# Side-chain swaps in a nanobody against a NIPSNAP protein

The target is the NIPSNAP protein from Epibacterium ulvae.

Target sequence: MILEIRTYRLQPSLRDEFLNFFTEVNAPALRAGGMRVSEPMTDLDEPDIVHWIRGFSSLADRDRIKDAFYDTDIWHNEIEPIVMPMIVEMTVKLVEGEMPQLFLASS

Starting nanobody, numbered sequentially along the chain: QVQLVESGGGLVQAGGSLRLSCAASGFTFSRYAMYWYRQAPGKEREWVAAISNVLGITRYADSVKGRFTISRDNAKNTVYLQMNSLKPEDTAVYYCNVNIYRGGVIIDTYWGQGTQVTVSA

Predicted structure:
């Protein structure tokens, strides 16, 4: 499968607010949109850095599923306006592999 | 083409106030969060304040909380920074900033040319 390893630098002091919104709202919406989404992880060295992983069956599925989700009203009106202002910088590493079960919620 | 133009900087004594403006064009202003950053001589650019597009949620660096207020006027495509109780440490070039995002990814980052704020003791 195709995995996105995502690393976000957040605005100072917003980590707990981000983790709460991600876990309660953002990640459930991504999963409902057909994405495999890990639990979020906090960086041990940088207090404002968080990591998470998202999985797809193929590159073509990644493109199709992402385009469909990010074109929705829930993304534009309810998620984007809240989550994107928290993020100062993001890095995405695209890799091939399997999603470790330890990163998934209790499916 | 995206353009951001800051104005309202100047020389002010400590304890004084200034209001900065940033006129934006070339994108759908009401859809994007807006940011203020500053850069003092010989230092890295640092974040100052942010305002979301829909809920009007404001956020501030600890060094400016209670003294600075960010606001926006979507009808005028303008973001403001009200700076009260200014200190010499606030001396910097102030920049407004927008990140253009698509599909949950920042695809472009734009900065204004900056406006100088100088706070004398």

Every structure and binding outcome described here is computed rather than measured.

## p.Gly104Ala

The binder's Gly104, in CDR3, hydrogen-bonds through its backbone to target Arg6. Consider p.Gly104Ala. Does it raise, lower, or preserve binding?

It raises predicted binding, and the mutant becomes the parent sequence for further swaps. Ala104 keeps the bond and rests against target Tyr70 and Trp75, whose rings probably suit a methyl group. Elsewhere, binder Arg31 gains a salt bridge to target Glu80, and binder Asn99 a hydrogen bond to the backbone of target Val88.

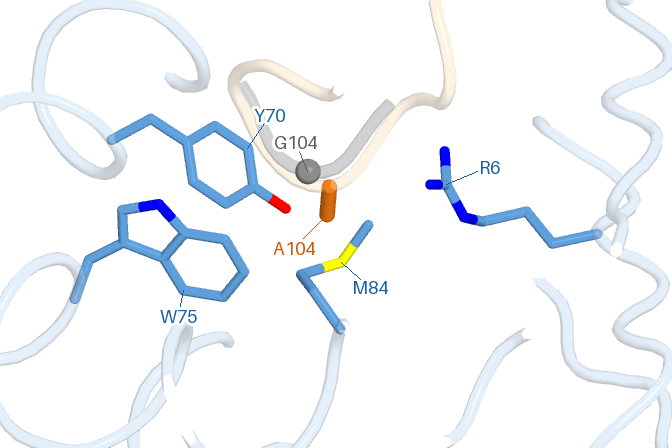
The p.Gly104Ala swap, with the old residue gray, the new one orange, and target Arg6, Tyr70, Trp75 and Met84 blue. Throughout, dashed lines are the polar contacts of just the one model drawn; the description keeps to bonds found in a majority of the models.

## p.Arg59Tyr

In CDR2, Arg59 touches target Leu14 and forms a salt bridge with Glu17. How does p.Arg59Tyr fare against the parent sequence?

It fares far better in the prediction and is carried forward. Tyr59 gives up the salt bridge but covers target Leu14, Pro85 and Met86 and hydrogen-bonds to the Ile82 backbone. Burying this nonpolar patch seems worth more than pairing charges.

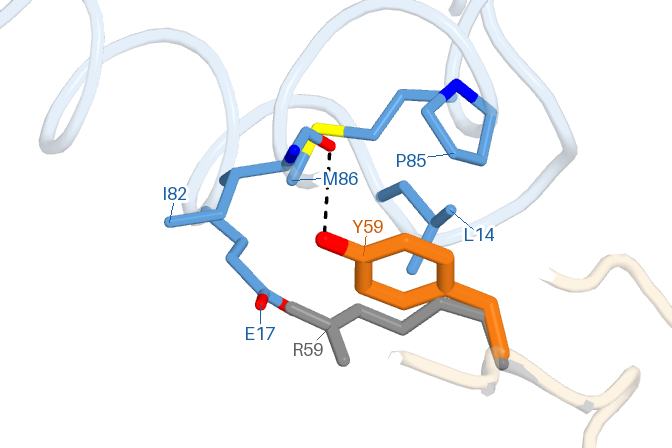
The p.Arg59Tyr swap near target Leu14, Glu17, Ile82, Pro85 and Met86, with the old binder laid onto the new pose.

## p.Tyr101Ile

Tyr101 in CDR3 lies against target Glu80 and Met84 and hydrogen-bonds to Glu80. Could p.Tyr101Ile give the binder a tighter hold?

No, the modelled hold is far looser, so the parent sequence stays. Ile101 reaches only Met84, and binder Tyr35 and Tyr37 lose contacts too. A short, branched side chain apparently cannot span what the ring does.

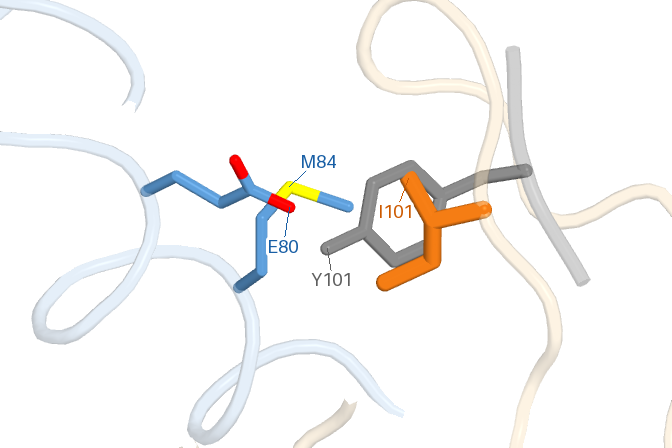
The p.Tyr101Ile swap beside target Glu80 and Met84.

## p.Tyr101Phe

Consider p.Tyr101Phe, which removes just the hydroxyl from the ring lying on target Glu80 and Met84. Does it raise, lower, or preserve binding?

It lowers predicted binding and is dropped. Phe101 touches both residues but cannot hydrogen-bond to Glu80. The loss is smaller than with isoleucine, suggesting that ring and hydroxyl each contribute.

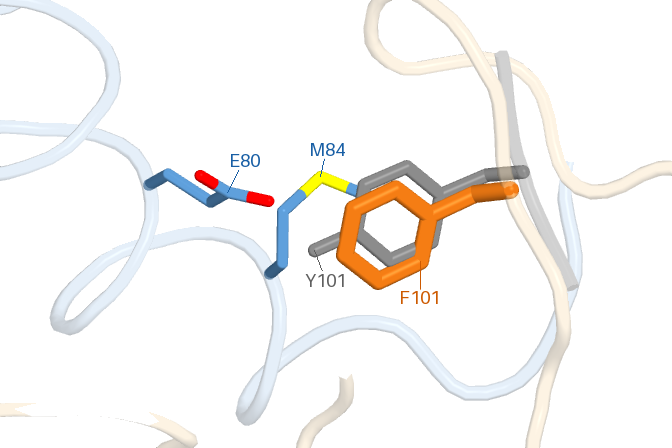
The p.Tyr101Phe swap beside target Glu80 and Met84.

## p.Ser52Ile

Ser52, a small CDR2 residue, sits against target Pro81. How does p.Ser52Ile compare with the parent sequence?

It is predicted to fare far worse and is set aside. Ile52 meets target Pro85 instead, while binder Tyr35 and Tyr37 lose hydrogen bonds and binder Ile57 leaves Pro81. The added bulk may push the surfaces out of register.

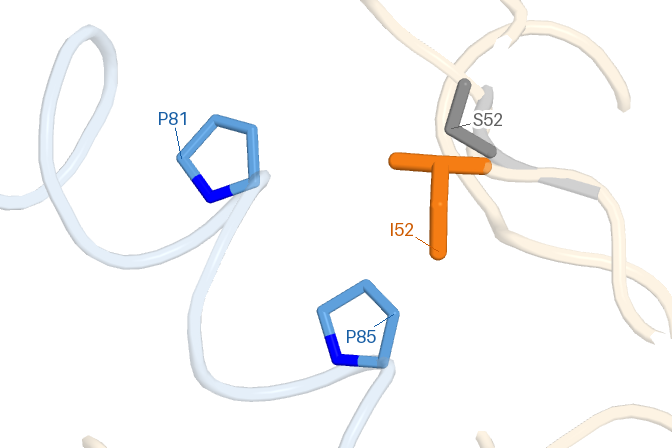
The p.Ser52Ile swap near target Pro81 and Pro85, with the old binder laid onto the new pose.

## p.Tyr59Ile

Binder Tyr59 covers target Leu14, Pro85 and Met86 and bonds to the Ile82 backbone. Could p.Tyr59Ile tighten the hold?

No, the computed hold is looser, and tyrosine stays. Ile59 keeps Pro85 and Met86 but loses Leu14 and the hydrogen bond. Being nonpolar seems insufficient when the side chain covers only part of the patch.

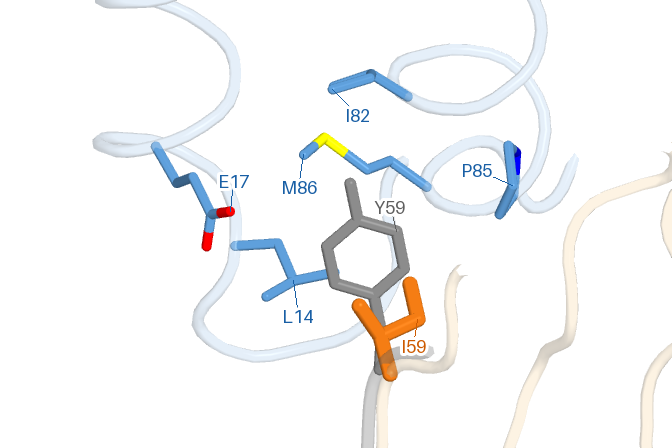
The p.Tyr59Ile swap among target Leu14, Glu17, Ile82, Pro85 and Met86.

## p.Ser52Met

Consider p.Ser52Met, which replaces the serine touching target Pro81 with a long, flexible side chain. Does binding rise, fall, or hold steady?

Predicted binding falls sharply, and the swap is dropped. Met52 contacts target Pro85 instead, and binder Tyr35 trades its hydrogen bonds to the target backbone at Met84 and Ile87 for one at Pro85. Flexibility does not appear to make up for size.

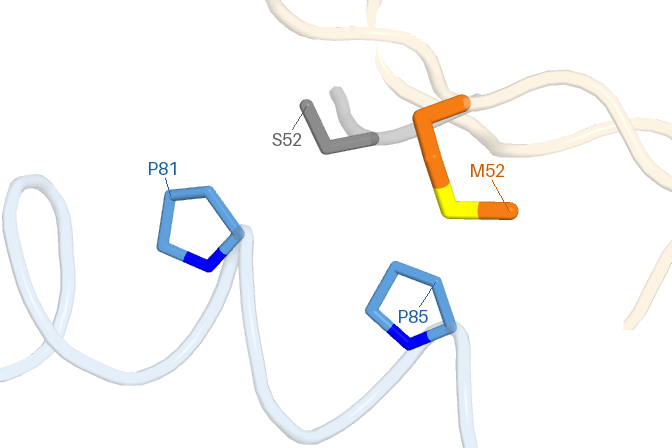
The p.Ser52Met swap near target Pro81 and Pro85.

## p.Ser52Leu

Leucine branches farther from the backbone than isoleucine does. How does p.Ser52Leu fare, replacing the same serine beside target Pro81?

It fares far worse in the model, so serine remains. Leu52 also lands on target Pro85, and the hydrogen bonds of binder Tyr35 again shift. Differently shaped nonpolar side chains all do poorly, which suggests this position needs something small or polar.

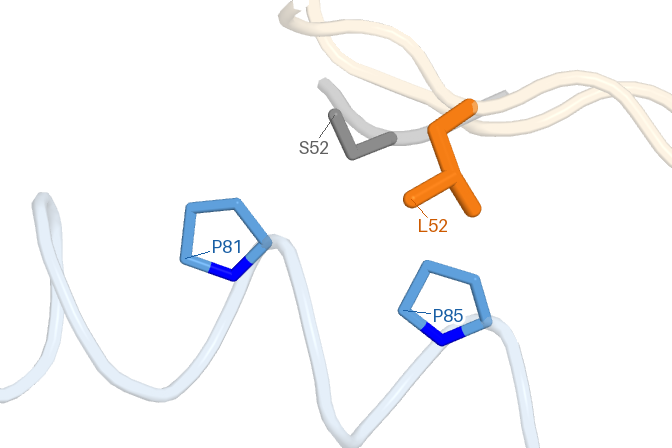
The p.Ser52Leu swap near target Pro81 and Pro85.

## p.Val54Pro

Val54 in CDR2 leans on target Pro81. Could p.Val54Pro give a tighter hold?

No, a looser hold is predicted, and valine is kept. Pro54 only grazes target His76 and Pro81, although binder Ser52 gains a hydrogen bond to the Pro81 backbone. Poorer packing, or proline's constraint on the loop, may outweigh that gain.

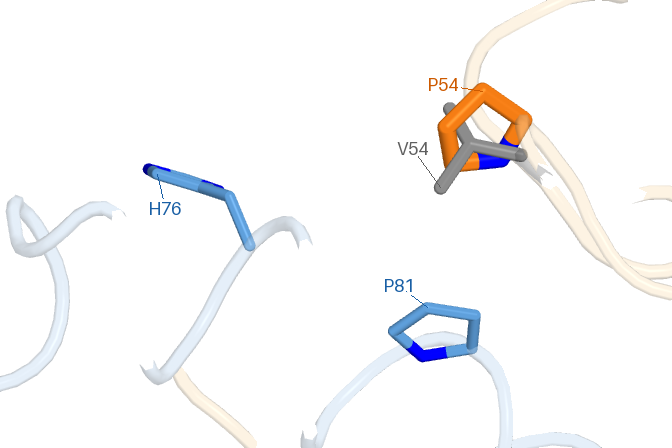
The p.Val54Pro swap beside target His76 and Pro81.

## p.Tyr59Leu

Consider p.Tyr59Leu, which replaces the tyrosine spanning target Leu14, Pro85 and Met86 and bonding to Ile82. Does it raise, lower, or preserve binding?

It roughly preserves predicted binding, and the parent sequence is unchanged. Leu59 lacks the hydrogen bond but, unlike isoleucine, reaches Leu14 as well as Pro85 and Met86. Covering the whole patch therefore seems to matter more than the bond or the aromatic ring.

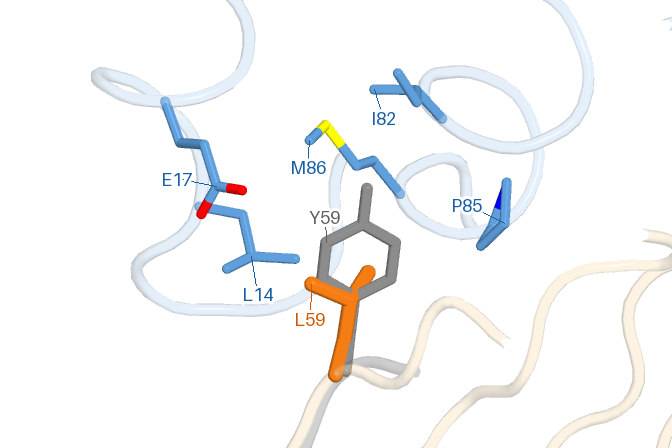
The p.Tyr59Leu swap among target Leu14, Glu17, Ile82, Pro85 and Met86.

## p.Ile100Pro

Ile100 in CDR3 makes no lasting contact with the target. How does p.Ile100Pro fare against the parent sequence?

It is predicted to fare far worse and is discarded. The mutant cannot be placed reliably on the target, so contacts offer no explanation. Proline restricts the backbone and removes its amide hydrogen, which might distort the loop carrying binder Tyr101 and Ala104.

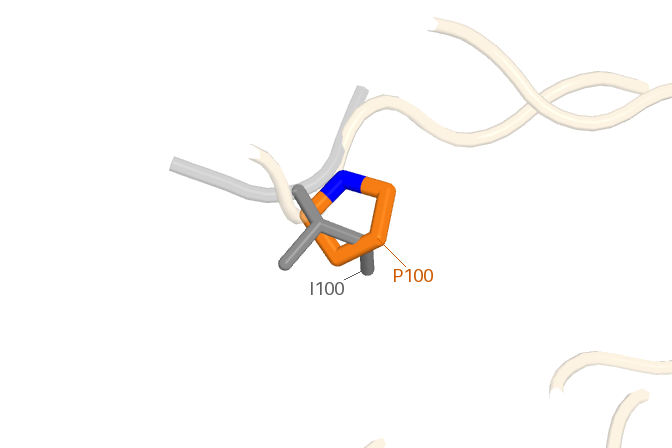
The p.Ile100Pro mutant laid onto the parent's pose, with no target residue near enough to draw.

## p.Tyr35Asn

Tyr35 in CDR1 presses on target Gln11 and Pro85 and hydrogen-bonds to the backbone of Met84 and Ile87. Could p.Tyr35Asn tighten the hold?

Yes, the predicted hold is tighter, and this mutant becomes the parent sequence. Asn35 merely brushes Gln11 and Pro85. Binder Ser52 now hydrogen-bonds to the backbone of target Pro81, while binder Tyr101 loses its bond to target Glu80. These contacts do not readily explain the gain; perhaps a smaller residue lets its neighbors settle more comfortably.

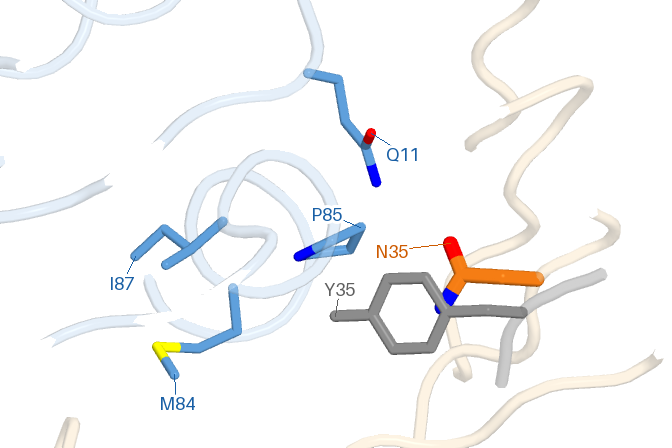
The p.Tyr35Asn swap near target Gln11, Met84, Pro85 and Ile87.

## p.Tyr59Asn

In the new parent sequence, Tyr59 still covers target Leu14, Pro85 and Met86 and bonds to Ile82. Does p.Tyr59Asn raise, lower, or preserve binding?

It greatly lowers predicted binding and is not kept. Asn59 touches only Leu14, probably being too short and polar for the rest of the patch.

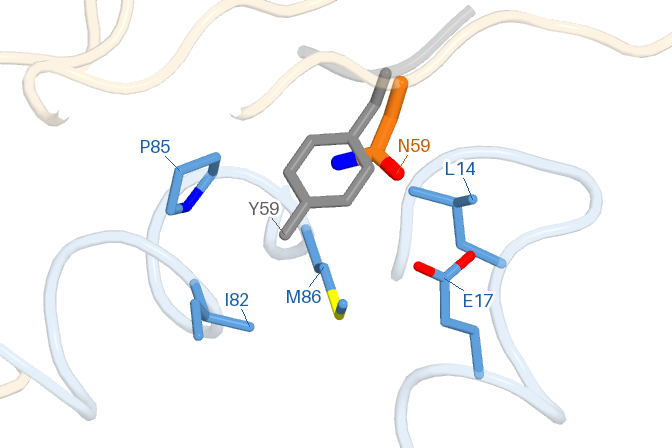
The p.Tyr59Asn swap among target Leu14, Glu17, Ile82, Pro85 and Met86.

## p.Tyr59Arg

The swap p.Tyr59Arg restores the starting residue in place of the ring on that same patch. How does this mutant fare?

It fares far worse in the prediction, so tyrosine stays. Arg59 touches target Leu14 and regains the Glu17 salt bridge, but loses Pro85, Met86 and the Ile82 bond. Again, a charge pair seems a poor substitute for nonpolar coverage.

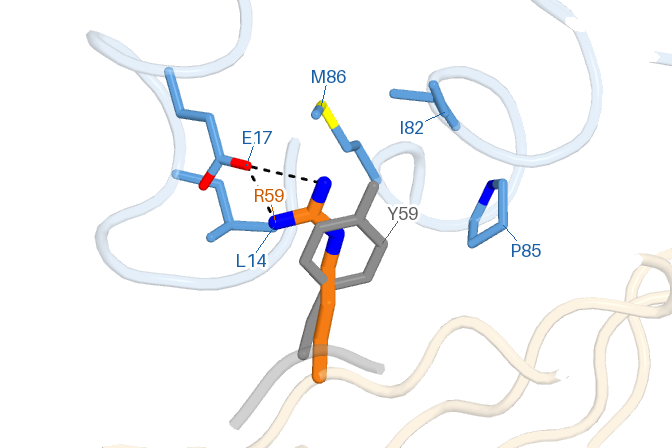
The p.Tyr59Arg swap among target Leu14, Glu17, Ile82, Pro85 and Met86.

## p.Gly103Lys

Gly103 in CDR3 makes only glancing contact with target Tyr70. Could p.Gly103Lys give a tighter hold?

No, the modelled hold stays similar, and glycine is retained. Lys103 lies along Tyr70 and forms a salt bridge with target Asp67. The cost of stripping water from the charges and ordering a flexible chain may cancel the benefit.

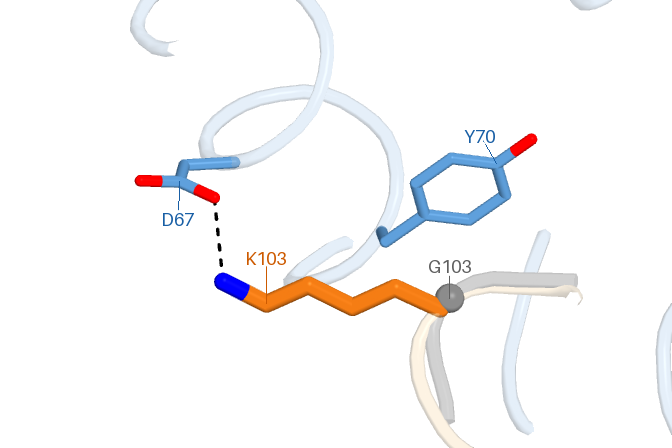
The p.Gly103Lys swap beside target Asp67 and Tyr70.

## p.Ile106Val

Ile106 in CDR3 rests on target Glu89 and Met90. Consider p.Ile106Val, which shortens it by a carbon. Does binding rise, fall, or hold steady?

Predicted binding falls, and isoleucine stays. Val106 only skims target Met84 and Met90, so the extra carbon probably supplies the reach for close packing.

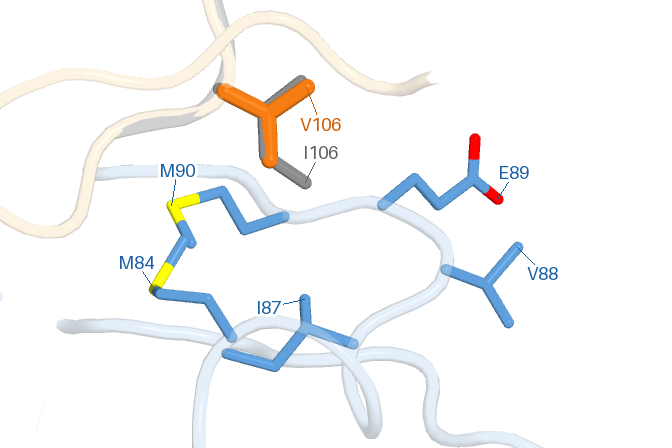
The p.Ile106Val swap near target Met84, Ile87, Val88, Glu89 and Met90.

## The resulting design and what the target wants

The best design carries p.Gly104Ala, p.Arg59Tyr and p.Tyr35Asn. It is predicted to bind far better than the starting nanobody, with a confidently modelled interface.

Final sequence: QVQLVESGGGLVQAGGSLRLSCAASGFTFSRYAMNWYRQAPGKEREWVAAISNVLGITYYADSVKGRFTISRDNAKNTVYLQMNSLKPEDTAVYYCNVNIYRGAVIIDTYWGQGTQVTVSA

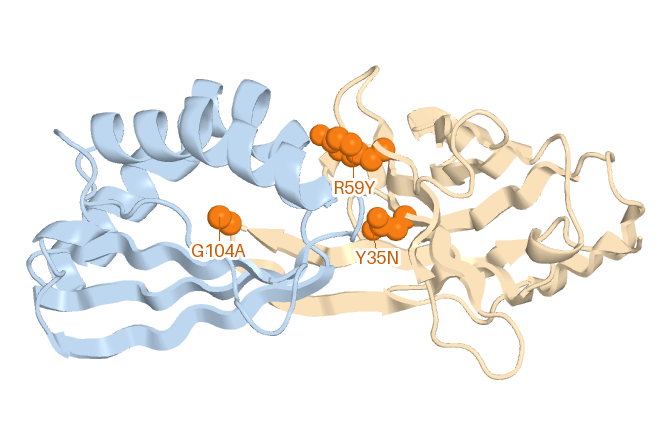
The whole final complex, with the target pale blue, the binder pale orange, and side chains that differ from the start as orange spheres.

The predictions favor close nonpolar coverage. Binder position 59 needs a side chain that spans target Leu14, Pro85 and Met86, as tyrosine and leucine do. In CDR3, they favor tyrosine at 101 against target Glu80 and Met84, alanine at 104 against Tyr70 and Trp75, and isoleucine at 106 against Glu89 and Met90.

Around target Pro81 and Pro85, modest size is favored: serine at binder position 52, valine at 54, and asparagine over tyrosine at 35. Binder Ala33, Tyr37, Trp47, Ile57 and Asn99 also contact the target, but no swap tests them.

The predictions argue against bulky nonpolar residues at 52, proline at 54 or 100, trimming 101 or 106, and asparagine, arginine or isoleucine at 59. They show no clear reward for an added salt bridge at 103, and they disfavor one at 59 that costs nonpolar coverage.